A protein surface that mixes greasy and charged side chains poses a double problem: a binder must cover the nonpolar atoms without leaving the neighbouring charges buried and unpaired. The site considered here, on a PTS sugar transporter subunit IIA from a Myxococcota bacterium, placed methionines and isoleucines among arginines, histidines and a glutamate. The binder was a nanobody. All structures were predicted, and every verdict on binding came from scoring those models, not from experiment.

Target sequence: MNLRKVLKKSNICVNLSGKDKPAVLGELLDVIMAGGAVKDRDAAYRALIEREEKMSTGMELGIAIPHARTDAVSDLQVAIGVHPTGIDFNSLDGAPCRIFIMTLAPTGRAGPHIQFIAAMSGIFSDPQKRESILNAKSAGEALSVLL

Starting nanobody: QVQLVESGGGLVQAGGSLRLSCAVSGRTSGIYTMGWFRQAPGKEREFVAGIRVRVGYTYVADSAKGRFTISRDNAKNSVYLQMDSLKPEDTALYYCAASNILAFSELPEAEFYSYWGQGTQVTVSS

Modelled complex:
């Protein structure tokens, strides 16, 4: 996957402020909404909530990967978020999440979504990359960690 | 660079039990998930059970829930599938799989698994 074609400064928010899961999902969705490629915000948000209710997307290492399949998009849409203090995301290890990787993908098109998540997993397997993203002061600084 | 070798398959009567083993070798750092899939002749490969190896979180497909248990022994770099109350419809080639993807479609998406074993046959007679 060519990350330079998918990730831009406009896909990144380094100062998420939501205090719970629904608020952070809404914030991340609004980052995606600024790109203008989401046909129906309410449908996209509902898909994210419904997916989260089936099984939490809070993982390990302070990372959450909220995602949904929805016809509200026609191609892969992504957002990267950093929460300065972390929030409870019902993670697998019980720790708060501070790094958020959101994807929206059309129904029936798994390839680009899987490729993007694999690329992010490779980057964030490095503890220095995790520390750098947590200390980024701008979307541009965060983007240079990812590229 | 990661190799997976299954063992423990065989022939068993309905209602019986088997324990499958998967030995993992090579560069095992960065493996987050191990899983078991199965494929019956003429059918698509389907997810059976998975485990997040560092935290121990497990998940089991609905068809195996209550009957199959996945576990790990990190000291031996091994994952196990305990299969109880076996049915003829459990007959399949069982594959061990591993993922270096931190996410979570822990559910049955074979594309999240980068490494696969050769499979071990389980045959359940009626």
């Amino acid at each position: 996957m060519n990350l330079r074609k998918v990730l831009k400064k406009s896909n990144i928010c380094v100062n998420l402020s939501g205090k719970d899961k629904p608020a952070v999902l809404g914030e991340l969705l609004d980052v995606i909404m600024a790109g203008g490629a989401v046909k129906d915000r309410d449908a996209a948000y509902r898909a994210l909530i419904e997916r989260e209710e089936k099984m939490s997307t809070g993982m390990e290492l302070g990372i959450a990967i909220p995602h949904a399949r929805t016809d509200a998009v026609s191609d892969l849409q992504v957002a990267i978020g950093v929460h300065p203090t972390g929030i409870d995301f019902n993670s697998l290890d019980g720790a708060p999440c501070r790094i958020f990787i959101m994807t929206l993908a059309p129904t029936g098109r798994a390839g680009p979504h899987i490729q993007f998540i694999a690329a992010m997993s490779g980057i964030f397997s490095d503890p220095q990359k995790r520390e750098s993203i947590l200390n980024a002061k701008s979307a541009g600084e965060a983007l240079s960690v990812l590229l | 660079q990661v190799q997976l070798v299954e063992s423990g398959g065989g022939l068993v009567q309905a209602g019986g039990s088997l324990r499958l083993s998967c030995a993992v070798s090579g560069r095992t750092s960065g493996i987050y998930t191990m899983g078991w899939f199965r494929q019956a002749p003429g059918k698509e490969r389907e997810f059976v059970a998975g485990i997040r190896v560092r935290v121990g979180y497990t998940y089991v497909a609905d068809s195996a829930k209550g009957r199959f248990t996945i576990s790990r022994d990190n000291a031996k770099n091994s994952v196990y599938l305990q299969m109880d109350s076996l049915k003829p419809e459990d007959t399949a080639l069982y594959y061990c799989a591993a993922s270096n993807i931190l996410a979570f479609s822990e559910l049955p998406e074979a594309e999240f698994y980068s490494y696969w074993g050769q499979g071990t046959q389980v045959t359940v007679s009626s």

Residues are numbered sequentially along each chain, not by an antibody scheme. In the starting model, the nanobody's CDR3 residues I101 to F104 lay against the target's M59, I63, I65, I117 and A118, while CDR2 covered M55 and L92. Salt bridges joined binder R52 to target E60 and binder E109 to target R69. Each step mutated the best design so far, called the parent, and was judged against it.

Step 1 combined R52->F in CDR2 with F104->Y in CDR3 and was predicted to be neutral. F52 gave up the arginine's salt bridge to target E60 and its contact with L92, finding no steady partner. Y104 kept target M59 and added M55 and L92, so losses and gains may have cancelled.

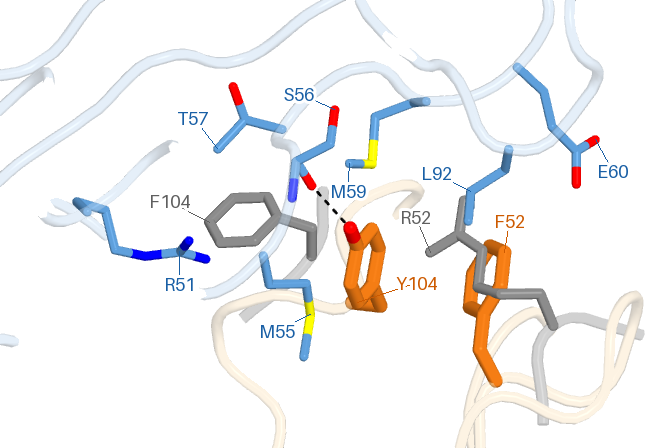
R52->F and F104->Y near target M55, M59, E60 and L92, with old side chains gray, new ones orange and target residues blue. Here and below, any dashes link polar atoms that lie close in one sampled model; the text follows the consensus of the predictions, so the two can differ.

In step 2, Y32->R in CDR1 and F104->W left the score essentially unchanged. Y32 had only grazed the target, and the arginine made no lasting contact. The larger ring at 104 reached beyond target M59 to E60, I63 and S121, but the pose shifted, and binder R52 and L102 lost their contacts with target L92 and I63, respectively.

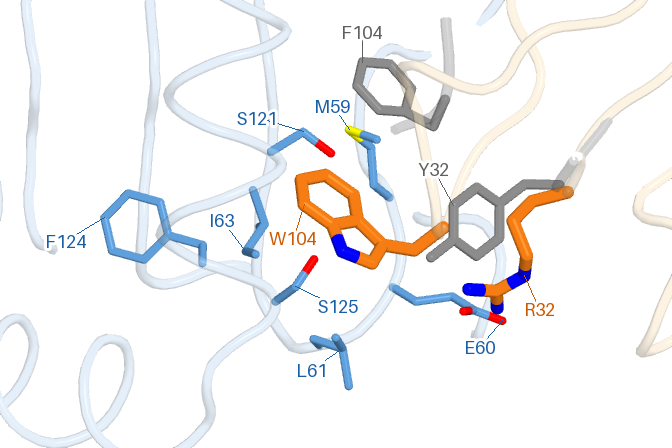
Y32->R and F104->W near target M59, E60, I63 and S121, with the old binder laid onto the new pose.

Step 3, Y32->F alone, was predicted to be tolerated. Without its hydroxyl, the ring settled against target L61 and S125, which the tyrosine had merely brushed. This extra packing brought no clear benefit.

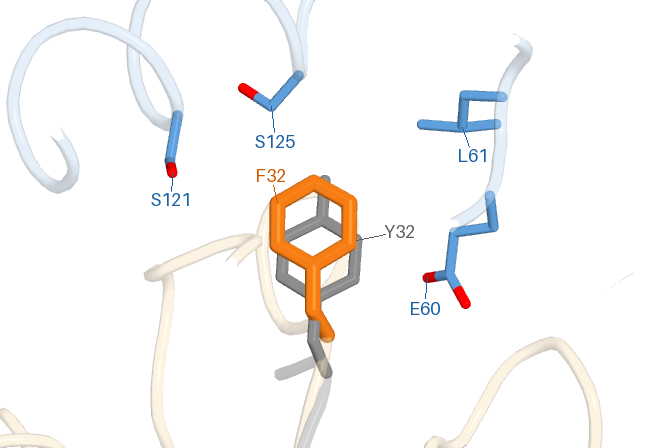
Y32->F beside target L61 and S125.

L102->E, in step 4, was also predicted to be neutral. The leucine had rested on target M59 and I63 and hydrogen-bonded to S121 through its backbone; the glutamate scarcely met the target. In a shifted pose, binder A103 took over the bond to S121 and F104 covered I63, which may explain how a charge could replace a nonpolar contact without evident cost.

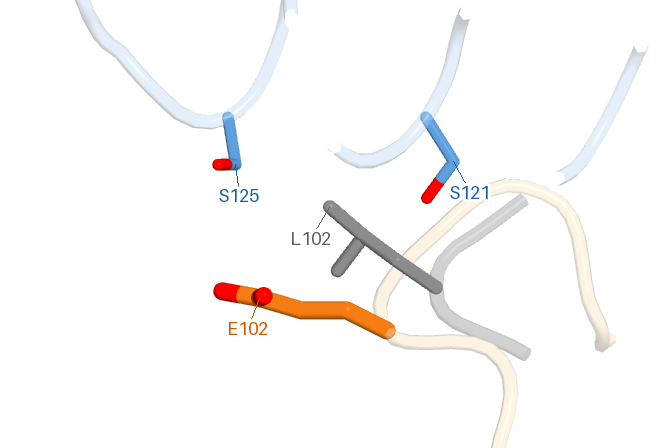
L102->E near target S121 and S125, with the old binder laid onto the new pose.

With I101->D and F104->W in step 5, the modelled interface deteriorated. The aspartate abandoned the isoleucine's contacts with target I117 and A118. W104 entered a largely hydrophobic pocket that included the target's I63, I65, M120 and F124, but binder L102 lost both its packing and its hydrogen bond as the pose moved. Since W104 had been tolerated in step 2, suspicion fell on the carboxylate, though it was not tested alone.

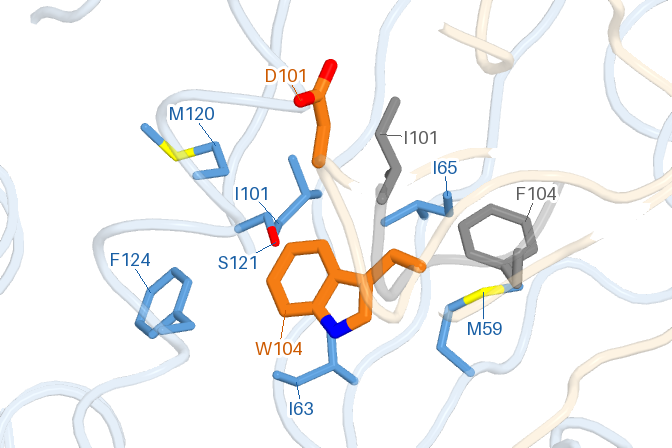
I101->D and F104->W with target I63, I65, M120 and F124, the old binder laid onto the new pose.

Step 6 paired Y57->N in CDR2 with I101->W and was predicted to impair binding. The parent's Y57 had covered target M55 and L92, and its I101 had covered I117 and A118. The variant could not be placed reliably on the target, so neither new contacts nor individual blame could be assigned.

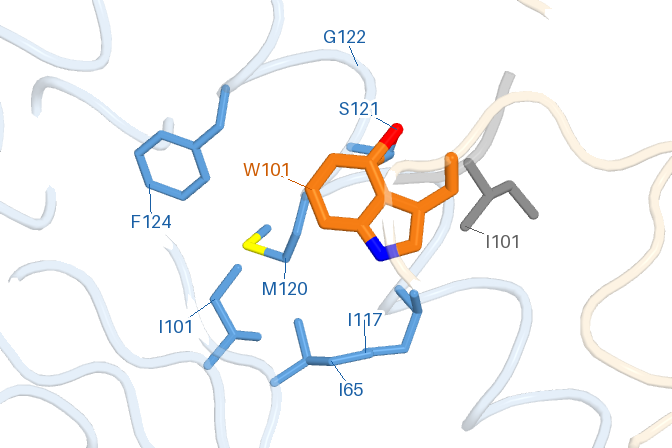
I101->W near target I117, M120, S121 and F124.

Y57->F and A103->I, in step 7, scored level with the parent. F57 retained target L92 but released M55. Isoleucine at 103 added target H67 and I117 to the alanine's contact with I65, showing that the model had room there for a larger side chain.

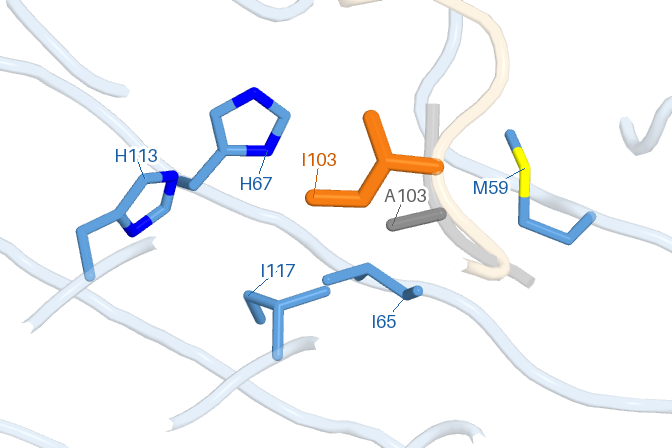
A103->I among target I65, H67 and I117.

In step 8, I101->S was predicted to be tolerated. Serine kept only glancing contact with target I117, A118 and S121. The isoleucine's packing thus seemed dispensable, suggesting that its loss alone did not explain steps 5 and 6.

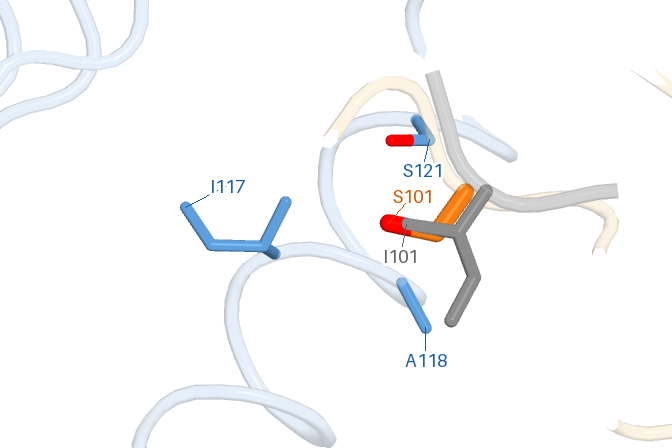
I101->S beside target I117, A118 and S121.

Step 9 introduced A103->L, and the modelled interface improved. Where alanine had touched only target I65, leucine contacted M59, I65, H67 and I117. It probably filled space that a methyl group left empty, and, branching farther from the backbone than isoleucine, it also reached M59. This design became the parent.

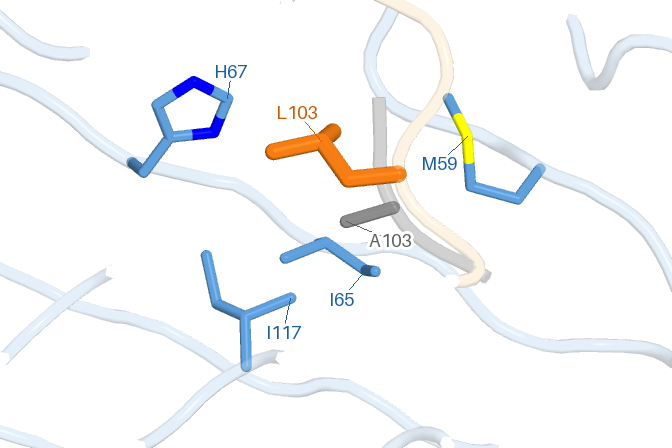
A103->L among target M59, I65, H67 and I117.

The CDR3 mutations of step 10, L102->G and S105->T, were predicted to be deleterious. Glycine lost the packing on target M59, I63 and I65, and threonine lost the hydrogen bond that S105 made to target R51 in this parent. The pose shifted, drawing binder L103 away from M59, I65 and H67. Glycine's flexibility may have unsettled the loop, but the two mutations were not separated.

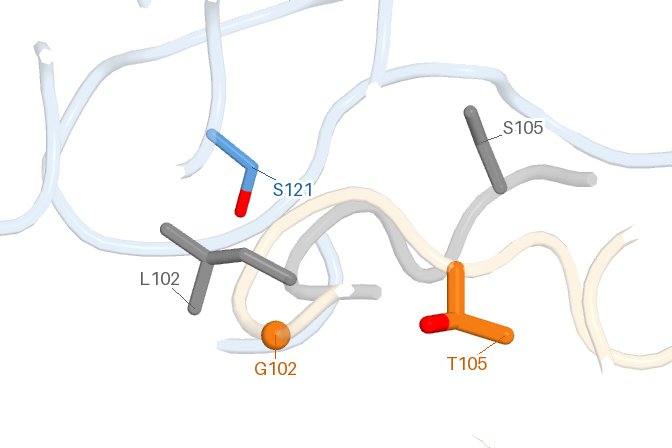
L102->G and S105->T near target S121, with the old binder laid onto the new pose.

Step 11, L102->M with L103->V, was predicted to be neutral. Methionine preserved contact with target I63 and I65 and the backbone bond to S121, as suited a similarly nonpolar replacement. Valine touched only I65, and the contacts did not explain why giving up leucine's reach cost so little.

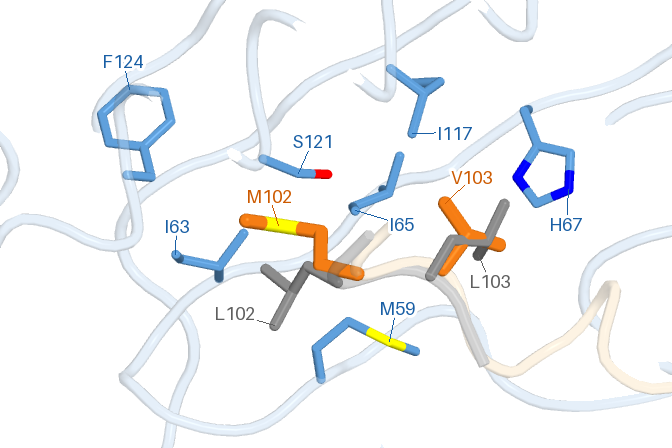
L102->M and L103->V near target I63, I65 and S121.

In step 12, N100->G and I101->L, both in CDR3, were predicted to be advantageous. The asparagine had hardly touched target S121, and glycine made no steady contact. L101 kept target A118 and added S121. Their neighbours rearranged: binder L102 exchanged target M59, I63 and I65 for L61, while L103 gained I63 and M120. The benefit may therefore have come from reseating the loop. Both mutations were carried forward.

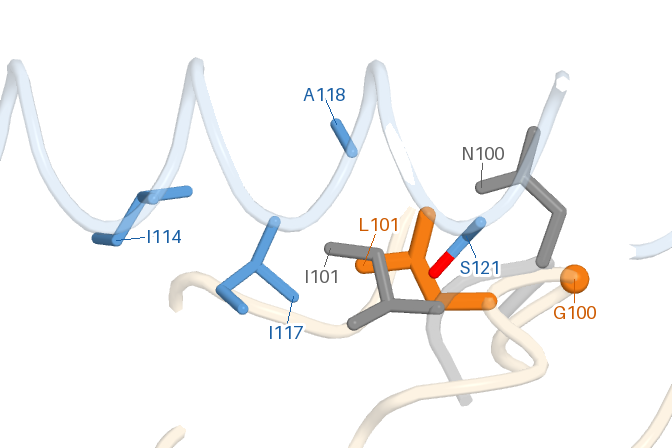
N100->G and I101->L near target A118 and S121.

P108->S, in step 13, made no appreciable difference to the score. Neither side chain held a steady contact with the target, and the loop apparently did not need proline's rigidity.

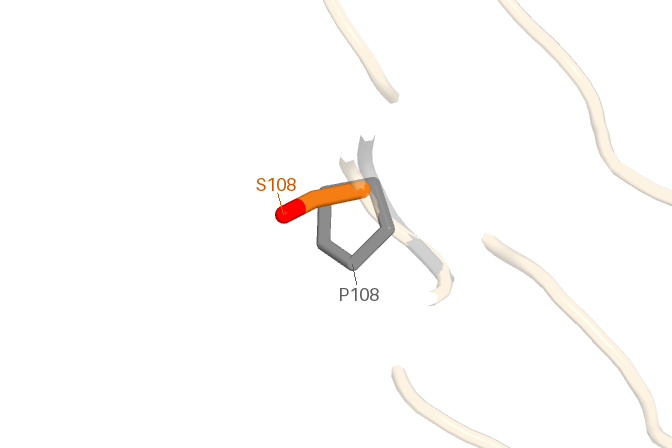
P108->S, with no target residue close enough to be drawn.

Step 14 brought together R52->Y and E106->T, and the result was far superior by the score. Tyrosine surrendered the salt bridge to target E60 but packed on M55 and M59 as well as L92. E106 had formed a salt bridge with target R51 and a hydrogen bond with H67; threonine hydrogen-bonded to R51 and nestled against T57, M59, I65 and H67. The pose shifted, letting binder Y32 hydrogen-bond to E60 and binder Y59 to the backbone of target K54.

Two charged side chains had thus given way to residues able to cover nonpolar surface, while their former partners still found hydrogen bonds. That plausibly explained the gain, although neither mutation could be credited alone, and phenylalanine at 52 had brought no advantage in step 1. This variant became the parent.

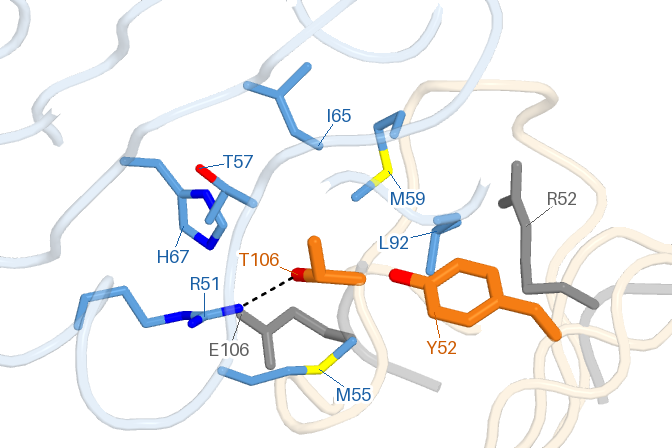
R52->Y and E106->T among target R51, M55, T57, M59, I65, H67 and L92.

In step 15, Y57->T was predicted to be tolerated. The smaller side chain kept target L92 but lost M55, which binder Y52 also covered in the parent, perhaps making that contact expendable. The parent was retained.

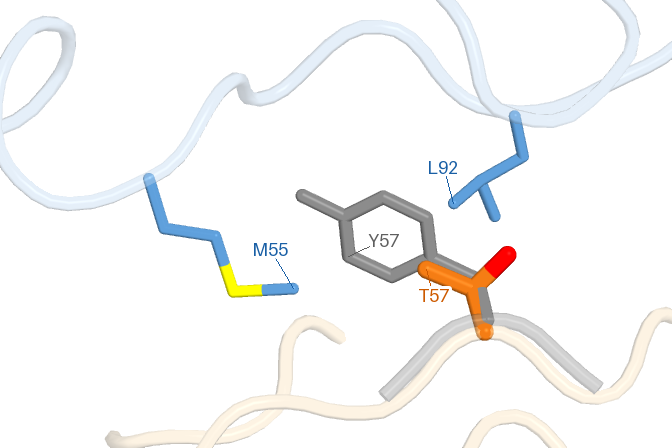
Y57->T beside target M55 and L92.

The best design was therefore that of step 14, carrying R52->Y, N100->G, I101->L, A103->L and E106->T. Its interface was predicted with confidence and was far superior by the score to the starting one.

Final nanobody: QVQLVESGGGLVQAGGSLRLSCAVSGRTSGIYTMGWFRQAPGKEREFVAGIYVRVGYTYVADSAKGRFTISRDNAKNSVYLQMDSLKPEDTALYYCAASGLLLFSTLPEAEFYSYWGQGTQVTVSS

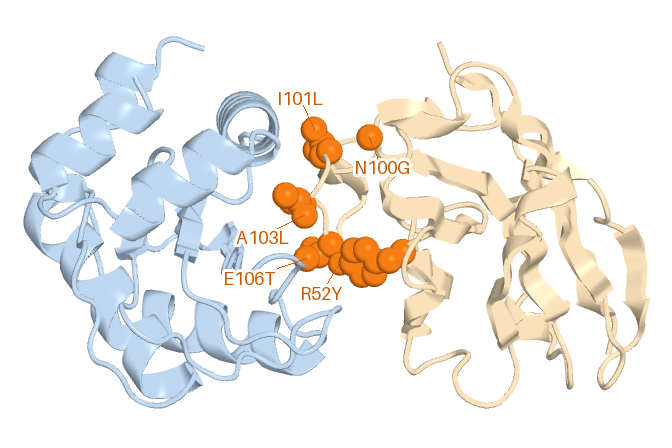
The final complex, with the target pale blue, the binder pale orange and side chains that differ from the start as orange spheres.

For this target, the predictions favored a nonpolar CDR3 core. In the final model, binder L103 lay on target E60, L61 and I63, while the unmutated F104 filled the pocket formed by the target's I63, I65, I101, I117, M120, S121 and F124. Beside them, binder L102 offered a backbone hydrogen bond to S121. The largest predicted gain came with tyrosine at 52 over target M55, M59 and L92, together with a small, uncharged hydroxyl-bearing residue at 106 near R51. Acidic side chains suited the basic part of the site, where binder E109 paired with target R51 and E111 with R69, and binder F112 covered H67, H113 and I114.

The predictions disfavored designs with aspartate or tryptophan at binder position 101, or glycine at 102, although each was tested only alongside another mutation. Added contacts and salt bridges were not reliable guides by themselves: the favored designs covered the target's methionines and isoleucines while leaving polar partners for the charges around them.